The target is a glutaredoxin domain-containing protein from Negativicutes.

Target sequence (residues cited without a prefix): MKKITVLYMDGCPYCRNAARAMDELEKAYSAYEAVPVEWIEETREGEKAQAFAKEYYYVPSMFVDGAKLYEAKPGESYEECKRCVEAVFQAAVD

Starting antibody Fv (heavy chain H: and light chain L:, each numbered sequentially): VH: QVQLQESGPGLVKPSETLSLTCTVSGFPVSKYVWHWVRQAPGKGLEWLGVILTNGETYYNTPFTSRLTISVDTSKNQFSLKLSSVTAADTAVYYCARIDFFSLAHWGQGTLVTVSS VL: EIVLTQSPDFQSVTPKEKVTITCRASQSVSFFLHWYQQKPDQSPKLLIKHATKLESGIPSRFSGSGSGTDFTLTINSLEAEDAATYYCQQSATNPGTFGQGTKLEIK

This is the structural model for those sequences.
């Protein structure tokens, strides 16, 4: 299985949605719970975030093997977020 | 290690503006999300507002017309201004830092009394 | 606004007893629920983050449980220094909110 890397910002509402979606999916499926996830705060951890800086605009953004698989967009619902996050988990477990 | 220190006048007259500063040491103020929380004597904790790293602010509803939170990166400080104060604004004021959606770091608090 | 209701408001306790404090949210806050301890004339201190995770440096007699709307803080063997006021706080929204507090005193 592959690692999910999440670029986020503390206090961001879309980042809270993604964290909630991940928690719910991990609780529902043991295979997703086993997936390693790294959270990189884009401001505080700017040096780590630099490797991804040209490949996203909005946070959260999720990467698997260097490919961006999810980026939040203004106005997205929680349900849309959760569907996208599940696709990221499925890519990580393939 | 991050340290937070509130400062400002301990006494403010009614109808004036309460102005407080939180001095941050250990890390640049621009890299973190900052909160103000207060506690009236004998009462519970009351969240006032937050400023995000991109400068966006969110204020608790009762304070939206009176509260301003801002950051001064040159002094490594963030501040609170609360206009038109009354005795009901007498409280200990805390600055605090968020870490992954929880308030892990708090200042020592400073008492502000609103009195004639 | 999400309202957090703690129970009890006050409890007189004996050392070595197990103490349970509850927090109920008016809407789901998922795991964005945190517990703080505040002693007289001191700043709040984070005990439990994300419902169940013990903050570094906090004694293992403290534990948290729950998810969604119903949360519990447990002190397994109360010590005299645990006399304090305890607050739950949710960070699922901007603004976050605090519960009204639970004061523990030693008998």

All structures and outcomes here are computed predictions, and none has been confirmed by experiment.

## Candidate 1: L:P95I

L:Pro95, in CDR-L3, has no steady contact with the target. The L:P95I variant is predicted to bind far more strongly and becomes the incumbent, the design on which further mutations are made.

Isoleucine makes no steady contact either, but the nearby L:Thr93 backbone gains a hydrogen bond to Arg16. Removing the rigid proline probably lets the loop settle against that arginine.

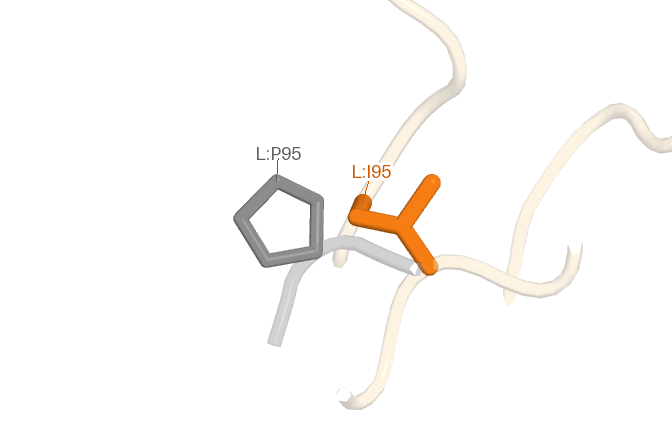
Close-up of L:P95I, with the old side chain gray and the new one orange; target residues, blue in close-ups, are too distant to appear here. Throughout, dashed lines are the polar contacts of just the one model drawn; some don't hold up in repeat predictions, and the text doesn't count them.

## Candidate 2: L:S30R

L:Ser30, in CDR-L1, rests against Arg20. When L:S30R is introduced into the incumbent, predicted binding is greatly weakened, and the mutation is dropped.

The new arginine still lies against Arg20, bringing positive charges together. Their repulsion is the likely cost.

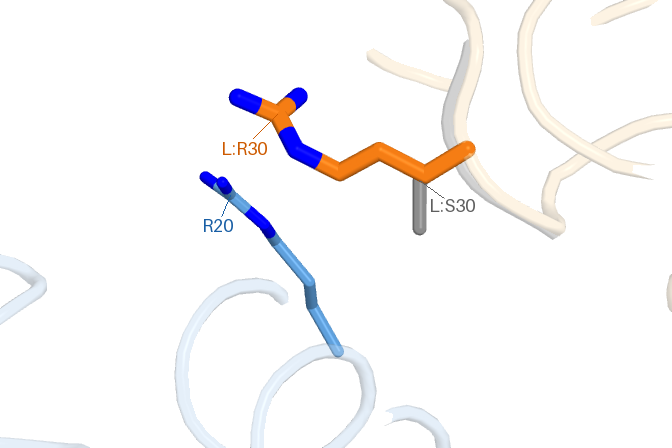
L:S30R is shown with target Arg20.

## Candidate 3: L:T93L

L:T93L puts leucine at the CDR-L3 position whose backbone hydrogen-bonds to Arg16. All told, this variant is expected to bind more weakly, so threonine stays.

Leucine only grazes Arg16, and the hydrogen bond is gone. The larger side chain may shift the backbone out of position.

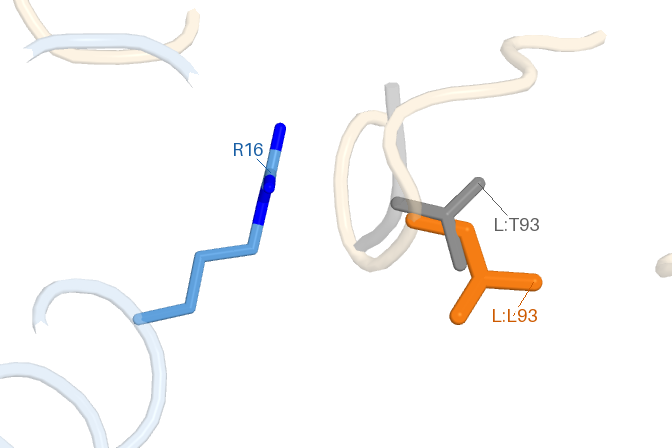
L:T93L is shown with target Arg16.

## Candidate 4: H:D99K

H:D99K reverses the charge of H:Asp99, a CDR-H3 residue that forms a salt bridge with Arg44. Modelled engagement of the target falls sharply, and the incumbent stands.

Lysine loses the bridge and makes only faint contact with Asp10 and Arg44. A positive charge is probably unwelcome beside the arginine.

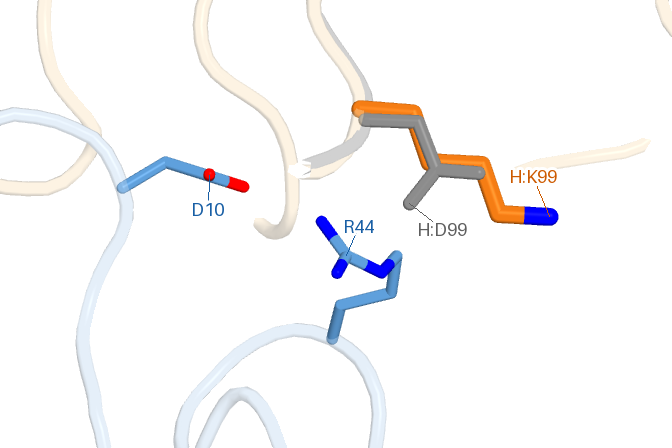
H:D99K is shown with target Asp10 and Arg44.

## Candidate 5: H:D99E

H:D99E keeps the negative charge of the residue bridged to Arg44 but lengthens it by a carbon. The binder ends up with about the same predicted affinity, and aspartate is retained.

Like lysine, glutamate merely brushes Asp10 and Arg44. Losing the bridge is thus tolerable in itself, which suggests that lysine's penalty comes mainly from its charge.

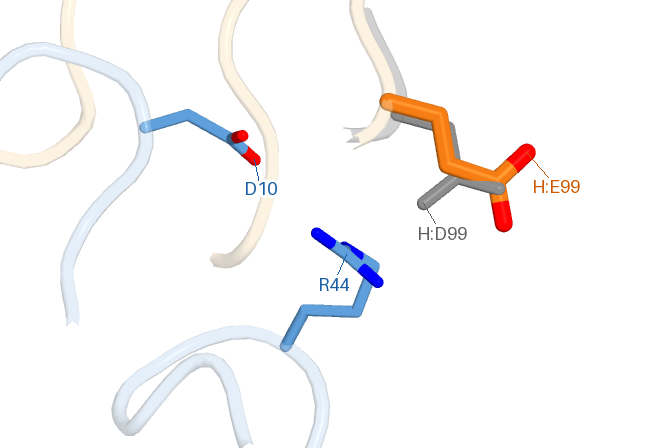
H:D99E is shown with target Asp10 and Arg44.

## Candidate 6: L:F32D

L:Phe32, in CDR-L1, lays its ring against Arg16. In the L:F32D variant, computed binding is much weaker than in the incumbent, so phenylalanine stays.

Aspartate forms a salt bridge with Arg20 but also sits near the negative Asp23. L:Ser30 gains a hydrogen bond to Glu24, L:Phe31 trades Ala19 for Glu24 and Lys27, and H:Thr53 leaves Thr43. The new contacts apparently cannot offset the missing ring and the repulsion.

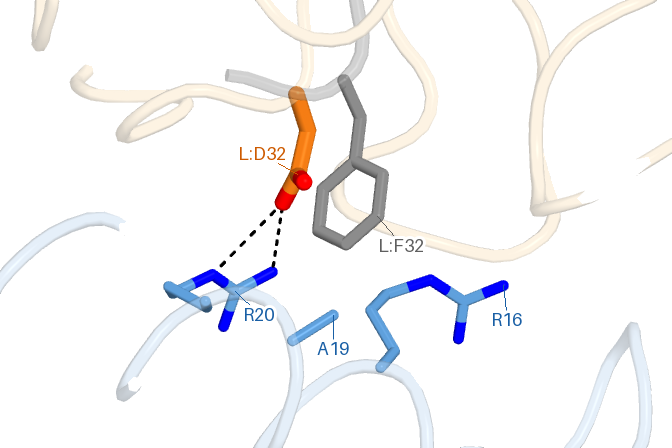
L:F32D is shown with target Arg16, Ala19 and Arg20.

## Candidate 7: L:S91G

L:Ser91, in CDR-L3, hydrogen-bonds to Arg16 through its backbone. The L:S91G variant is predicted to bind about as strongly as the incumbent and is not adopted.

Glycine preserves the backbone bond, so the serine side chain seems to contribute little.

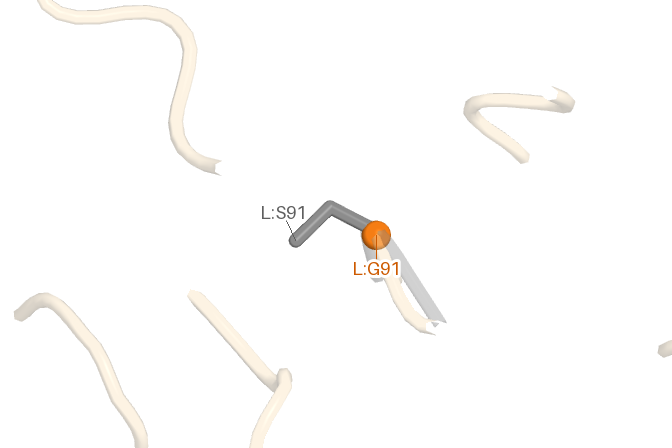
L:S91G is shown with no target residue close enough to draw.

## Candidate 8: H:I98V

H:Ile98, in CDR-H3, sits against Asp10. When H:I98V trims it by a carbon, predicted binding improves, and this candidate becomes the incumbent.

Valine touches Asp10 as well, so the contacts do not explain the gain.

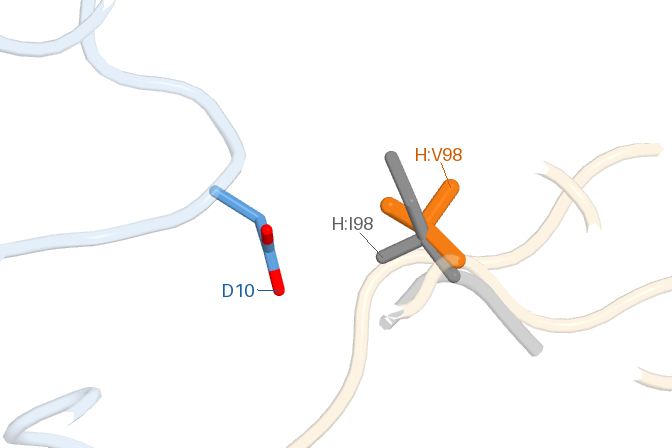
H:I98V is shown with target Asp10.

## Candidate 9: H:V33H

H:Val33, in CDR-H1, only just reaches Asp10 and Gly11. Overall, the H:V33H variant is expected to bind far more weakly, and it is discarded.

Histidine makes fuller contact with Asp10, but H:Leu52 loses its contact with Gly11. The bulkier ring may crowd a spot where the target's loop needs to approach closely.

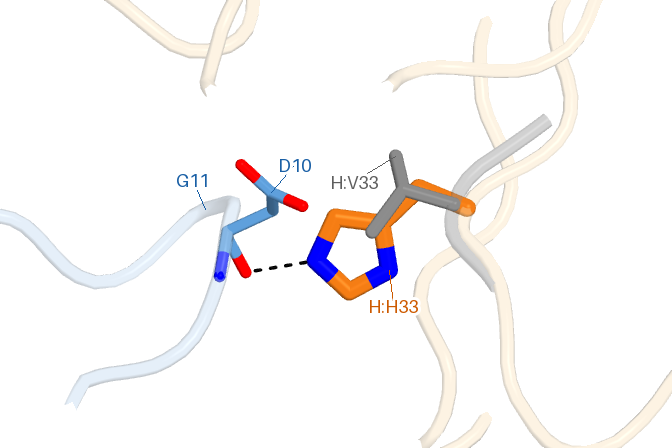
H:V33H is shown with target Asp10 and Gly11.

## Candidate 10: L:F32Q

L:F32Q puts a neutral, polar side chain in place of the CDR-L1 ring, which now touches Arg16 and Ala19. The effect is a large drop in modelled binding, and the incumbent is unchanged.

Glutamine only skims Arg16, Ala19 and Arg20. L:Phe31 moves from Ala19 and Arg20 to Glu24 and Lys27, while L:Lys53 gains a salt bridge with Asp23. Since glutamine and aspartate both fare badly, the likely common cause is loss of the broad nonpolar surface against the target's helix.

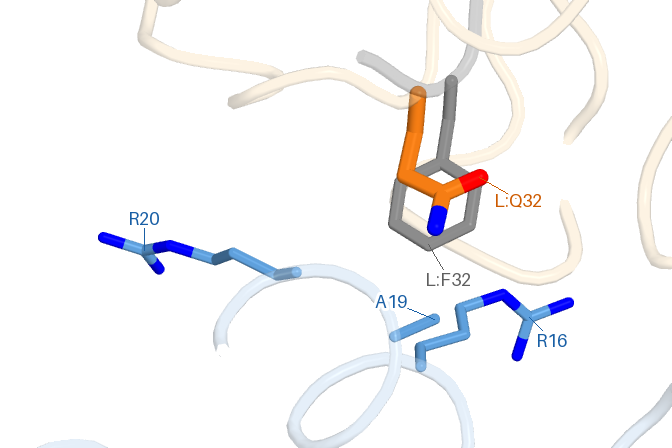
L:F32Q is shown with target Arg16, Ala19 and Arg20.

## Candidate 11: H:Y32N

H:Tyr32, in CDR-H1, leans on Arg44. With H:Y32N, the antibody ends up binding better in the prediction, and the mutation joins the incumbent.

Asparagine hardly reaches Arg44, but its neighbours rearrange. H:Phe27 now meets that arginine, and H:Lys31 exchanges its packing against Arg44 for a hydrogen bond between their backbones. Removing the bulky ring may let Arg44 settle in, outweighing its new proximity to the positive H:Arg97.

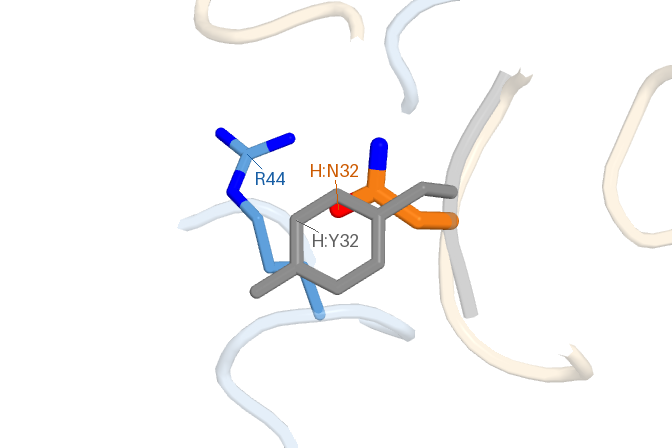
H:Y32N is shown with target Arg44.

## Candidate 12: H:F27E

H:F27E replaces the CDR-H1 ring that has just met Arg44 with an acid. In this variant, computed binding is about as strong as in the incumbent, which keeps its place.

Glutamate has only marginal contact with Arg44. However, H:Asn32 now lies against that arginine and hydrogen-bonds to it, and the H:Phe100 backbone gains a hydrogen bond to Tyr8. These gains may balance the lost ring.

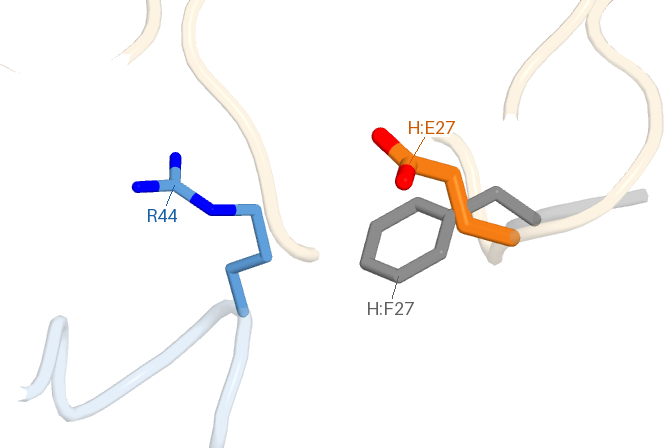
H:F27E is shown with target Arg44.

## Candidate 13: H:N32D

H:Asn32, in CDR-H1, makes only glancing contact with Arg44 in the incumbent. The H:N32D variant is predicted to bind about equally well, so asparagine stays.

Aspartate rests against Arg44 and forms a salt bridge, and the H:Val98 backbone gains a hydrogen bond to the same arginine. Meanwhile, H:Lys31 loses Thr43. That loss, with the cost of stripping water from charged groups, may cancel the benefit.

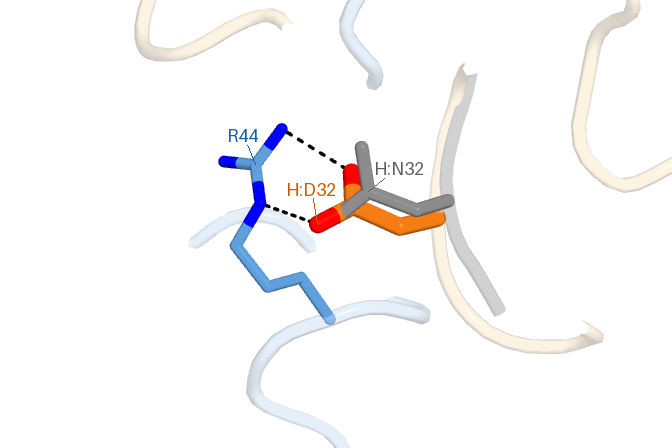
H:N32D is shown with target Arg44.

## Candidate 14: H:F100G

H:Phe100, in CDR-H3, nestles against Tyr8 and Trp39 while its backbone hydrogen-bonds to Asp10. When H:F100G is introduced, predicted binding is severely weakened, and the mutation is rejected.

The backbone bond survives, but the aromatic contacts vanish. The ring probably anchors the loop on the target's strands, and glycine's flexibility may add to the loss.

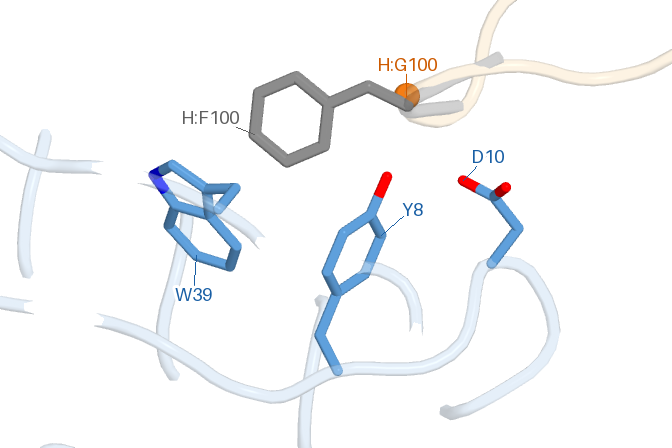
H:F100G is shown with target Tyr8, Asp10 and Trp39.

## Candidate 15: H:T53L

H:Thr53, in CDR-H2, touches Thr43. On balance, the H:T53L variant is expected to bind much more weakly, so threonine remains.

Leucine reaches Met9 as well as Thr43, and the H:Phe100 backbone gains a hydrogen bond to Tyr8. Yet H:Lys31 loses its backbone bond with Arg44, and H:Leu52 parts from Gly11, as it does with H:V33H. Extra bulk plausibly pushes the neighbouring contacts apart.

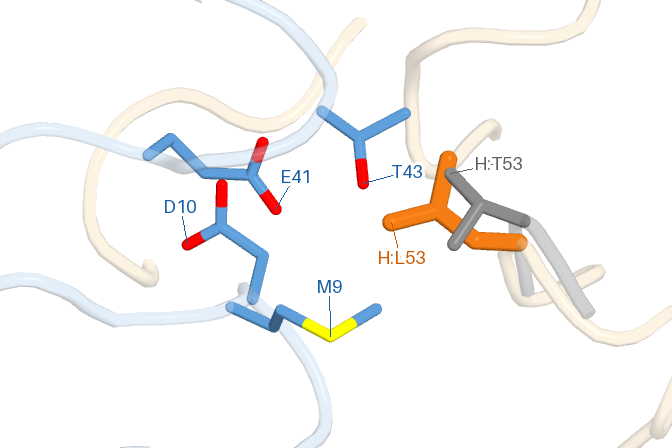
H:T53L is shown with target Met9, Asp10, Glu41 and Thr43.

## Candidate 16: L:N94D

L:Asn94, in CDR-L3, hydrogen-bonds to Arg16 and to the backbone of Gly11. L:N94D reduces modelled binding relative to the incumbent and is not kept.

Aspartate forms a salt bridge with Arg16 but loses the Gly11 bond. Asparagine's amide can both donate and accept hydrogen bonds, whereas a carboxylate only accepts, which may explain the preference.

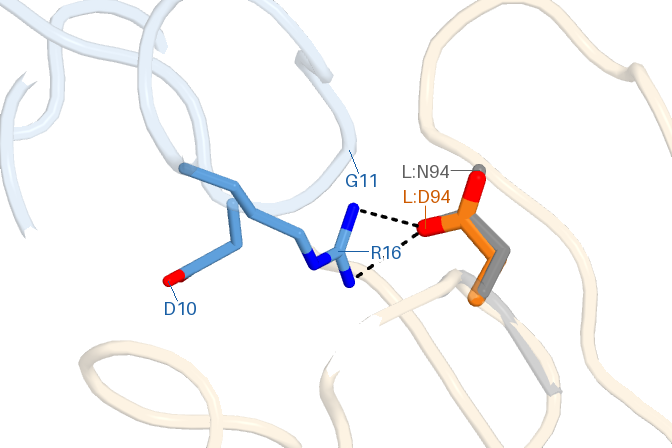
L:N94D is shown with target Asp10, Gly11 and Arg16.

## The resulting design

The best design overall is candidate 11, which combines L:P95I, H:I98V and H:Y32N. It is predicted to bind far better than the starting Fv, and its interface is modelled with confidence.

Final sequence: VH: QVQLQESGPGLVKPSETLSLTCTVSGFPVSKNVWHWVRQAPGKGLEWLGVILTNGETYYNTPFTSRLTISVDTSKNQFSLKLSSVTAADTAVYYCARVDFFSLAHWGQGTLVTVSS VL: EIVLTQSPDFQSVTPKEKVTITCRASQSVSFFLHWYQQKPDQSPKLLIKHATKLESGIPSRFSGSGSGTDFTLTINSLEAEDAATYYCQQSATNIGTFGQGTKLEIK

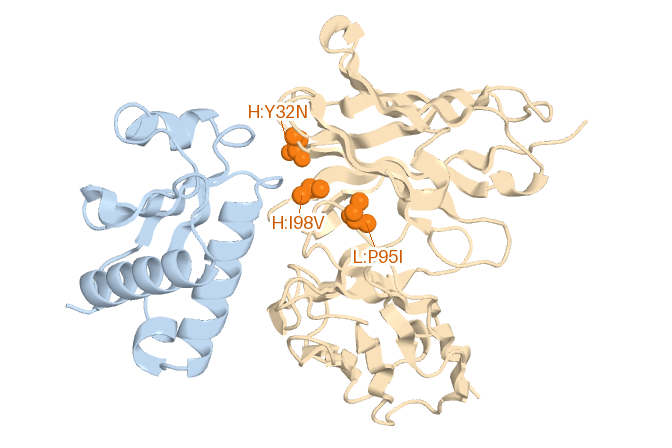
The whole final complex is shown with the target pale blue, the binder pale orange and the side chains that differ from the start as orange spheres.

## What this target wants

The predictions favor aromatic rings at H:Phe100, against Tyr8 and Trp39, and at L:Phe32, against Arg16 and Ala19. H:Phe101 and L:Phe31 also line the interface, though neither is tested by mutation. Around Arg16, they favor backbone hydrogen bonds from L:Ser91 and L:Thr93, an amide at L:Asn94 that also reaches Gly11, and isoleucine over proline at L:95. Glycine is tolerated at L:91, but leucine at L:93 is disfavored.

Near Asp10, Gly11 and Thr43, the preference is for compact side chains: H:Val33, H:Thr53 and H:Val98. Beside Arg44, asparagine or aspartate suits H:32, either acid suits H:99, and H:27 accepts phenylalanine or glutamate.

The predictions argue against placing a positive charge at L:30 or H:99, next to the target's arginines, and against bulk that separates H:Leu52 from Gly11. They also give no reason to pursue salt bridges for their own sake, since those introduced at L:32, H:32 and L:94 bring no gain in predicted binding.